# Fitting a minibinder to a Pseudomonas transglycosylase

How does a small protein grip a surface that is both greasy and charged? This site on a Pseudomonas transglycosylase mixes aromatic rings with acidic and basic side chains, across a helix and several loops. A binder has to cover nonpolar surface without stranding charges away from water.

The target sequence, possibly one domain of the protein: MVANEVQNRISEELRLLYSGRIGGVFKLRCIPSFLSKWLMPRLPRLQDAFPDIQLRIIAEDSSGSLRDDDFDLAIDLNDGSYPGLSTTPLLEEELFPVCSPSLLVGKPPLDTPRQLVHFPLLHDITAWRGSYEYAEWEFYLTAIGADGIDVRRGHTFNRNHLTIDAARMGMGVAIARKALITDELEQGLLIVPFGHPIKARKKYVLAYREGALNTPARRAVHDWLVCEAAH

The starting minibinder, 76 residues long: SEEIRREFWKLYLAALKLLLKAQKNGGDPEDLEKAEKILEEMQKFIDEHGDEESAPFFEEDLSALLEMYEEVKKQR

A model of the two together, with the target as the first chain:
Amino acid sequence: MVANEVQNRISEELRLLYSGRIGGVFKLRCIPSFLSKWLMPRLPRLQDAFPDIQLRIIAEDSSGSLRDDDFDLAIDLNDGSYPGLSTTPLLEEELFPVCSPSLLVGKPPLDTPRQLVHFPLLHDITAWRGSYEYAEWEFYLTAIGADGIDVRRGHTFNRNHLTIDAARMGMGVAIARKALITDELEQGLLIVPFGHPIKARKKYVLAYREGALNTPARRAVHDWLVCEAAH
Amino acid sequence: SEEIRREFWKLYLAALKLLLKAQKNGGDPEDLEKAEKILEEMQKFIDEHGDEESAPFFEEDLSALLEMYEEVKKQR
Repeated sequence: MVANEVQNRISEELRLLYSGRIGGVFKLRCIPSFLSKWLMPRLPRLQDAFPDIQLRIIAEDSSGSLRDDDFDLAIDLNDGSYPGLSTTPLLEEELFPVCSPSLLVGKPPLDTPRQLVHFPLLHDITAWRGSYEYAEWEFYLTAIGADGIDVRRGHTFNRNHLTIDAARMGMGVAIARKALITDELEQGLLIVPFGHPIKARKKYVLAYREGALNTPARRAVHDWLVCEAAH
Repeated sequence: SEEIRREFWKLYLAALKLLLKAQKNGGDPEDLEKAEKILEEMQKFIDEHGDEESAPFFEEDLSALLEMYEEVKKQR
């Protein structure tokens, strides 16, 4: 509640600072899961901050062709390969396991990683560029020091938000990204059965062409997004 | 290929495990030496199996571990 009021005030001050200079079509490219879970809930405030902008939003992962895309700003995972582009750090990410409380009803406990044997696993097969279907679970378990746990089983999806949707339906245990599930955790739709947050291998960045921020609309939206992610 | 990605990932996780252990024990020289050898093996793997499309992804993973290696080494 208080955090929303601070964000609303910051958005209004940015609008006033850039008032009268910000309009036209604005092309924003964004990773699908981040768009769905983080950006979409914030889009009404973006619209309020810049009422004369017409958003064109494309939900796509970067694939090394980002420099050729028609966009004003892109939100991407930092892969270290942005020829012809500048980046601004946007958001650090943390990983942890989640499941629906309904998954556990009438089942063995899930308080330790070894107890995963009793439950289906849910995998994001494209967790980062170059990953494979079991890589994210293997990474998480290695990072918390949990050896000898077979994760080469369960259901696969090609987007993180789809693995989260499946987890909400009680289909199994997924690796979640903290930034994408705040509401589900607060509402009790998902719980953290074991483990602790682990820093994700990649962080979210804003990517744009060199010199792009000399345009007032791009600078305003860029600064707004950075401010939103900080709060 | 899937087999190549899986084999590279095994090296990645082995190095990560050693670096996490070294991080907890203040940069133990033996653990760092074992990690360094795997990091060298990862570079050789990239040189042998990487192509224009796959090598950048493998190199990003290796670079992240090298950064971690240097940070843990500073704890000594």

Every structure and binding outcome described here is computed rather than measured.

The binder's first helix lies against the target's helix, with binder W9 among target W128, Y132, A135, F139 and R201. Its third helix meets the loops carrying target D79, R129 and R201. Each mutant is built from the running best, initially the starting design, and compared with it. Edits always refer to binder residues.

## The charged borders of the site

What happens with R6E, K10Q, Y12F and F57Y together?

Prediction: Computed binding goes up, and this mutant becomes the running best. On the first helix, binder R6 sits near the like charge of target R152, whereas E6 forms a salt bridge with it and still rests on target Y132. Binder K10 has no steady partner, but Q10 hydrogen-bonds to target Y132 and E138.

Binder F12 loses the tyrosine's hydrogen bond to target R201, while Y57, on the third helix, gains one to target R129. Better polar pairing plausibly explains the gain, though no single edit can take the credit.

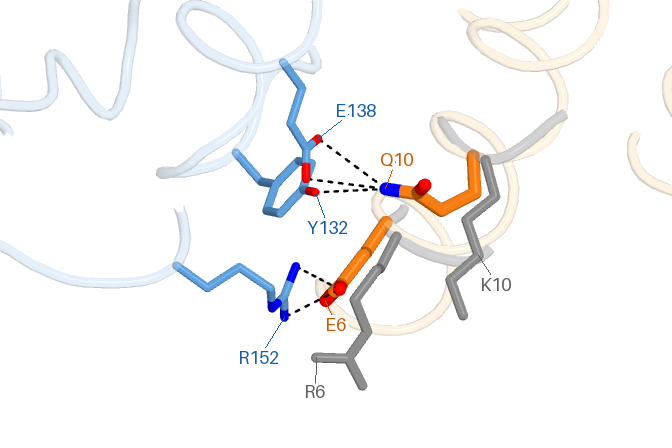
R6E and K10Q beside target Y132, E138 and R152, with old side chains gray, new ones orange and target residues blue. Here and below, any dashes link polar atoms that lie close in one sampled model; the text goes by what most predictions agree on, which may be fewer bonds.

How does K17Y fare on its own?

Prediction: Predicted binding is far weaker, so K17 stays. This binder lysine forms a salt bridge with target D147, which a neutral tyrosine cannot reproduce. The mutant has no reliable placement on the target, so blaming the lost charge is an inference.

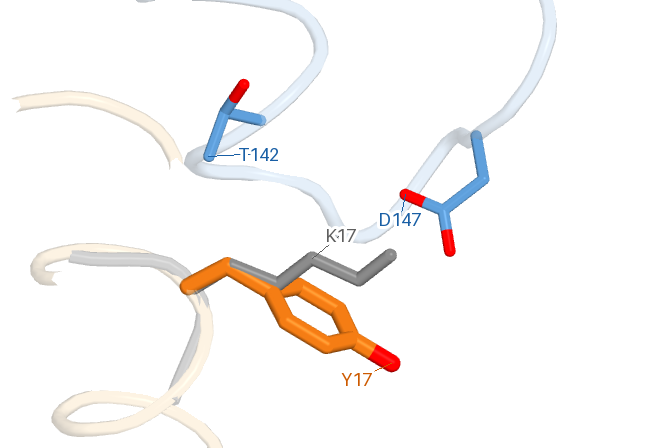
K17Y laid onto the earlier design's pose, near target T142 and D147.

What follows from combining L13Y, L20P, E60T and D61I?

Prediction: Computed binding drops sharply, and the edits are discarded. In the running best, binder L13 and L20 lie against the target helix, while binder E60 and D61 pair with target K202 and R201. The mutant finds no convincing pose. It removes both acids, enlarges a packed side chain and puts proline in a helix, any of which could be responsible.

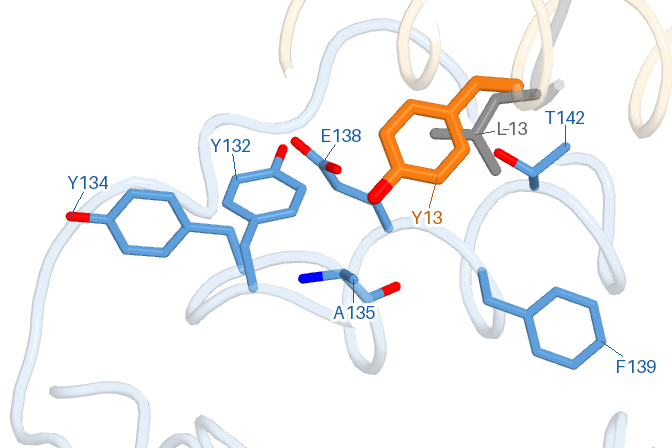
L13Y laid onto the earlier design's pose, near target residues including E138, F139 and T142.

What does A64E do on the third helix?

Prediction: Predicted binding is stronger, and E64 joins the running best. The binder's alanine makes no lasting contact, but glutamate reaches target R201 to form a salt bridge, alongside the one from binder D61. Binder F12 also settles against that arginine. These gains apparently outweigh placing another acid near target D79.

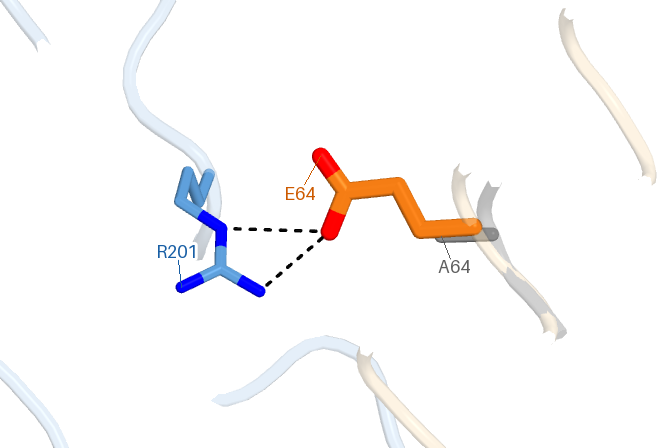
A64E beside target R201.

## Along the target helix

How does the design respond to L16E?

Prediction: Computed binding goes down, and the edit is dropped. Binder L16 touches target F139 and T142, whereas glutamate keeps only the F139 contact. A carboxylate is costly to pull out of water, so it probably suits this aromatic neighbour poorly.

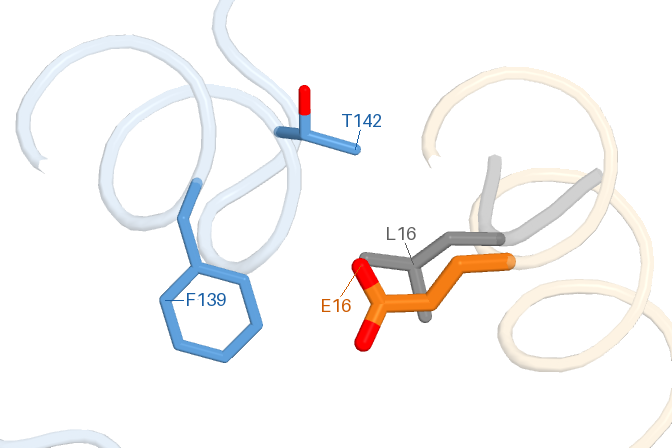
L16E beside target F139 and T142.

What about Q10I with K17W?

Prediction: Predicted binding is much weaker, and neither edit is kept. Isoleucine cannot make binder Q10's hydrogen bonds to target Y132 and E138. Binder W17 leans on target T142 but gives up the salt bridge to target D147, and binder W9 loses touch with target R201. The added nonpolar surface seems a poor exchange for matched polar partners.

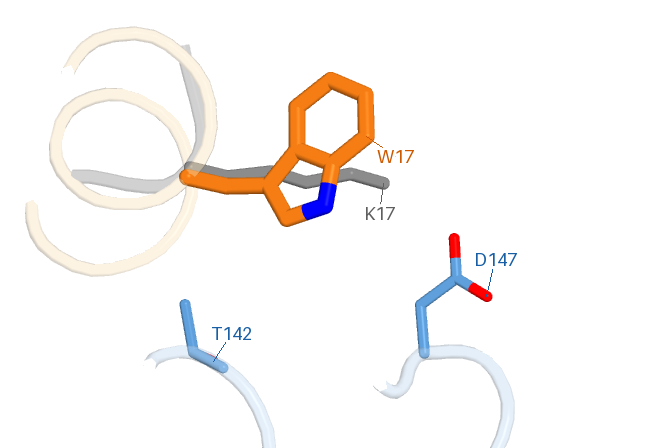
K17W beside target T142 and D147.

## The aromatic pocket and neighbouring loops

Where do E6Y, F12W, L13Y and E60Y take the design?

Prediction: Computed binding falls steeply, leaving the running best unchanged. The edits remove the binder acids that pair with target R152 and K202, and add bulk where binder F12 and L13 already touch the target. Lost charge pairing and crowding are both plausible, but there is no trustworthy pose to distinguish them.

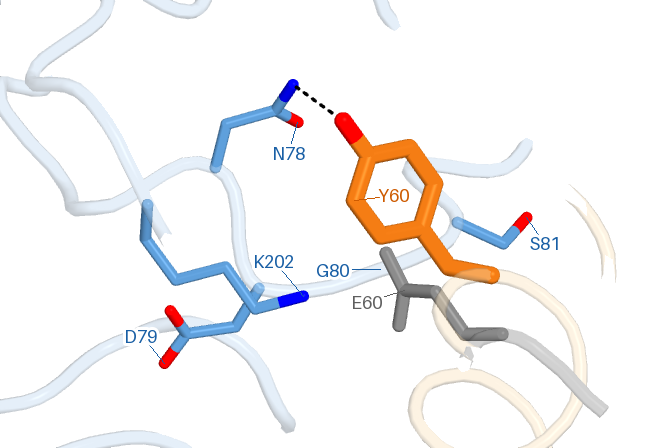
E60Y near target residues including D79, G80 and K202.

What is the effect of E2W, W9P, Q10R and K17R?

Prediction: This mutant has far weaker predicted binding and is set aside. Its position on the target is uncertain. Binder W9 normally fills the aromatic pocket and, like binder Q10, hydrogen-bonds to target E138. Proline removes that ring system and may distort the helix, although the accompanying edits prevent assigning blame.

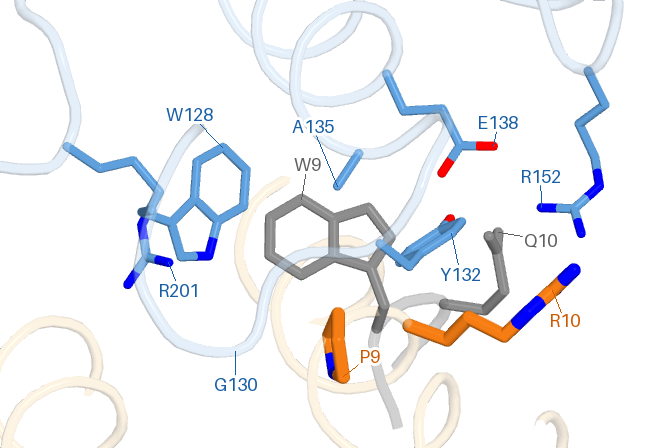
W9P and Q10R among target residues including W128, Y132, E138 and R201.

How do E6R and W9K fare together?

Prediction: Computed binding goes down a long way, so both are rejected. No dependable pose emerges. Arginine at binder position 6 would restore the like charge near target R152, and lysine at position 9 would put a flexible, charged chain where a broad ring sits. Either could hurt.

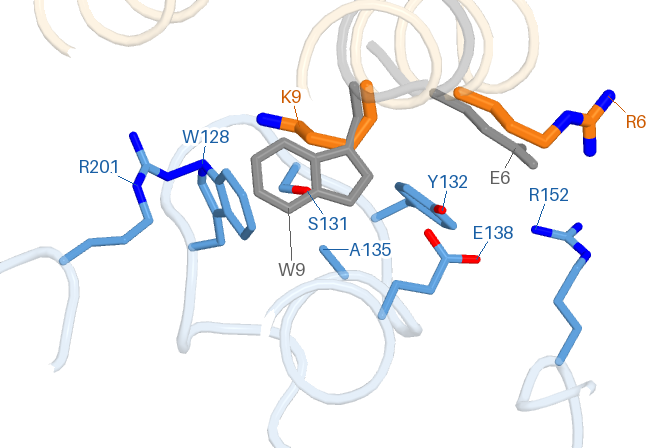
W9K and E6R near target residues including Y132, E138, R152 and R201.

What does W9P do alone?

Prediction: Predicted binding is far weaker, and W9 stays. Of the tryptophan's target partners, proline keeps only Y132. The binder shifts, with its L13 leaving target T142 and gaining target F139, and its D61 replacing E60 as the partner of target K202. This edit is enough for a large loss, perhaps through both an emptied pocket and a strained helix.

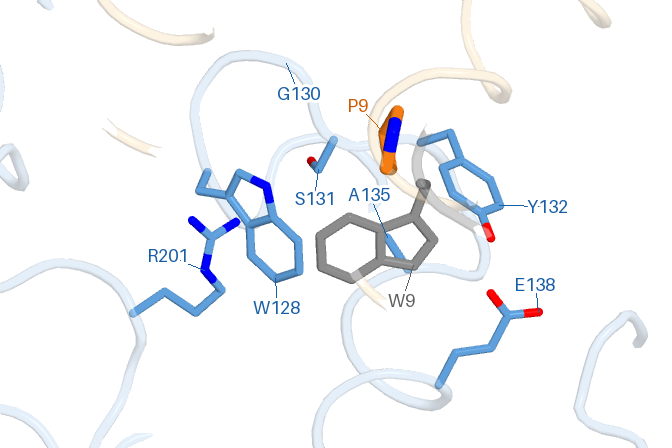
W9P among target residues including W128, Y132, A135 and E138.

What comes of pairing L13Y with Y57R?

Prediction: A large fall in computed binding rules this mutant out, and it cannot be placed with confidence. Tyrosine may crowd the spot where binder L13 meets target E138 and T142. Arginine replaces binder Y57, a hydrogen-bond partner of target R129, with a like charge. Every mutant containing L13Y has fared badly, but none isolates it.

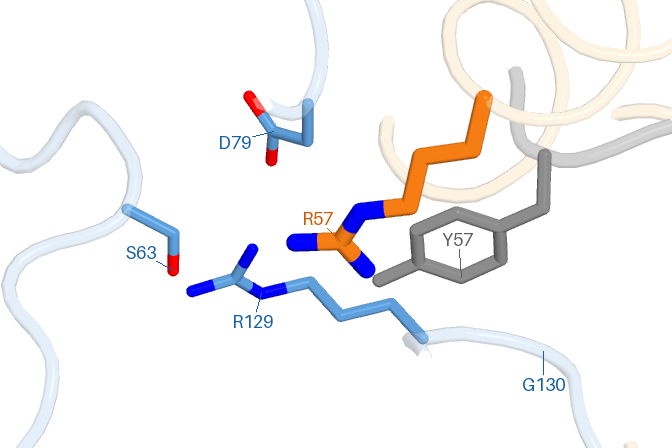
Y57R near target S63, D79, R129 and G130.

How does W9L compare with the running best?

Prediction: Predicted binding is much weaker, so tryptophan is retained. Binder L9 still touches target Y132 and A135, but loses target W128, F139 and R201, along with the hydrogen bond to target E138. New contacts from binder E2, R5 and F12 do not compensate. Because leucine is comfortable in helices, this suggests that the tryptophan's size and ring NH matter beyond keeping the backbone intact.

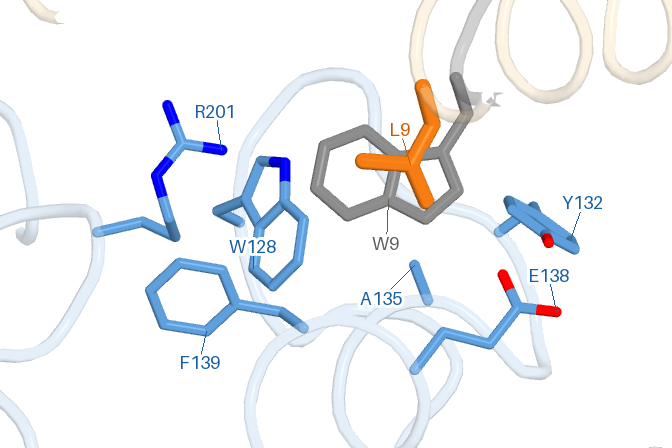
W9L among target W128, Y132, A135, E138, F139 and R201.

## The contact face of the binder's first helix

What happens with E6N and F12H?

Prediction: Computed binding goes down, and the running best stands. Binder N6 still rests on target Y132, but offers target R152 a neutral hydrogen bond in place of a salt bridge. Binder H12 only grazes target R201, against which phenylalanine lies. Either softened contact could contribute.

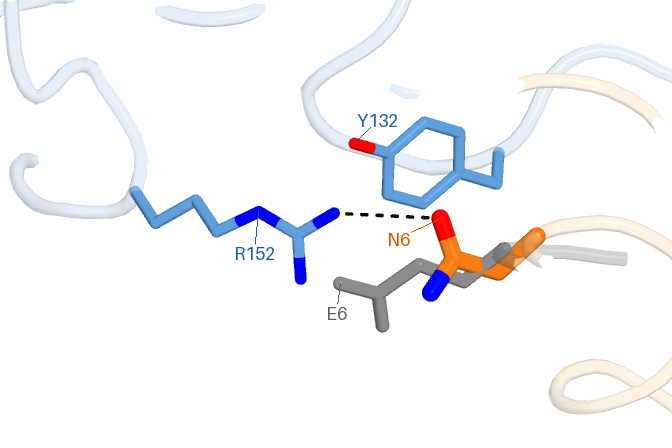
E6N beside target Y132 and R152.

What do R5K, K17R, P29S and K37A do together?

Prediction: Predicted binding is about the same, and the edits are not carried forward. Binder R17 preserves the salt bridge to target D147, consistent with positive charge being what this position needs. Binder K5 only brushes target G130 and S131, while binder positions 29 and 37, on the second helix, have no steady target contact before or after.

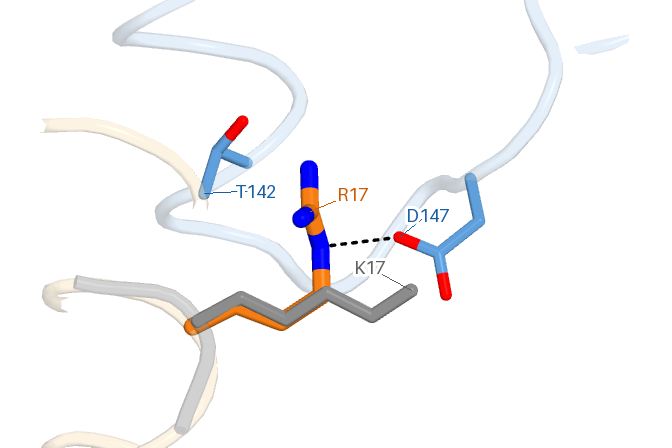
K17R beside target T142 and D147.

How does R5K fare with L16F?

Prediction: Computed binding goes up, and this mutant becomes the running best. Binder K5 rests on target G130, as arginine does. Binder F16 keeps leucine's contacts with target F139 and T142 and extends to A143. Binder L20 and E60 gain contacts with target T142 and G80, respectively, and binder E2 no longer sits near the like charge of target E133. Broader nonpolar coverage is a reasonable explanation that also fits the loss with L16E, although L16F is never tested alone.

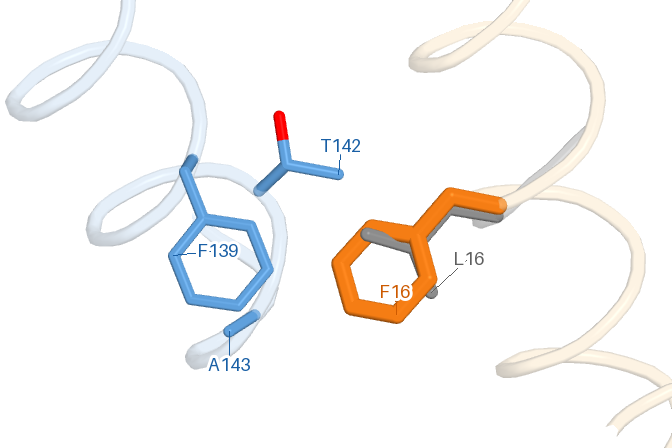
L16F beside target F139, T142 and A143.

## The whole interface

The overall best design carries R5K, R6E, K10Q, Y12F, L16F, F57Y and A64E. Its predicted binding is far stronger than that of the starting design, and its interface is modelled with confidence.

Its sequence: SEEIKEEFWQLFLAAFKLLLKAQKNGGDPEDLEKAEKILEEMQKFIDEHGDEESAPYFEEDLSELLEMYEEVKKQR

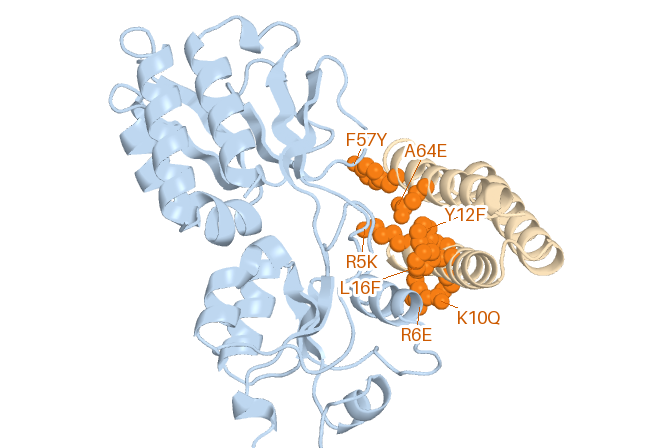
The final complex, with the target pale blue, the binder pale orange and side chains that differ from the start as orange spheres.

The predictions favor a nonpolar stripe along the binder's first helix, anchored by tryptophan at position 9. Binder L13, F16 and L20 extend it over the target helix, and binder F12 lies against target R201.

Around that stripe, they favor matched polar partners: an acid at binder position 6 for target R152, lysine or arginine at 17 for target D147, and acids at 61 and 64 for target R201. Binder Q10 and Y57 supply hydrogen bonds to target E138 and R129. Among these polar positions, only 17 and 64 are tested by single edits.

The predictions disfavor replacing the binder's W9, putting an acid at position 16, or trading the charge at 17 for an aromatic ring. With less certainty, they also argue against tyrosine at 13, proline within the contact helix, and positive charges facing the target's arginines.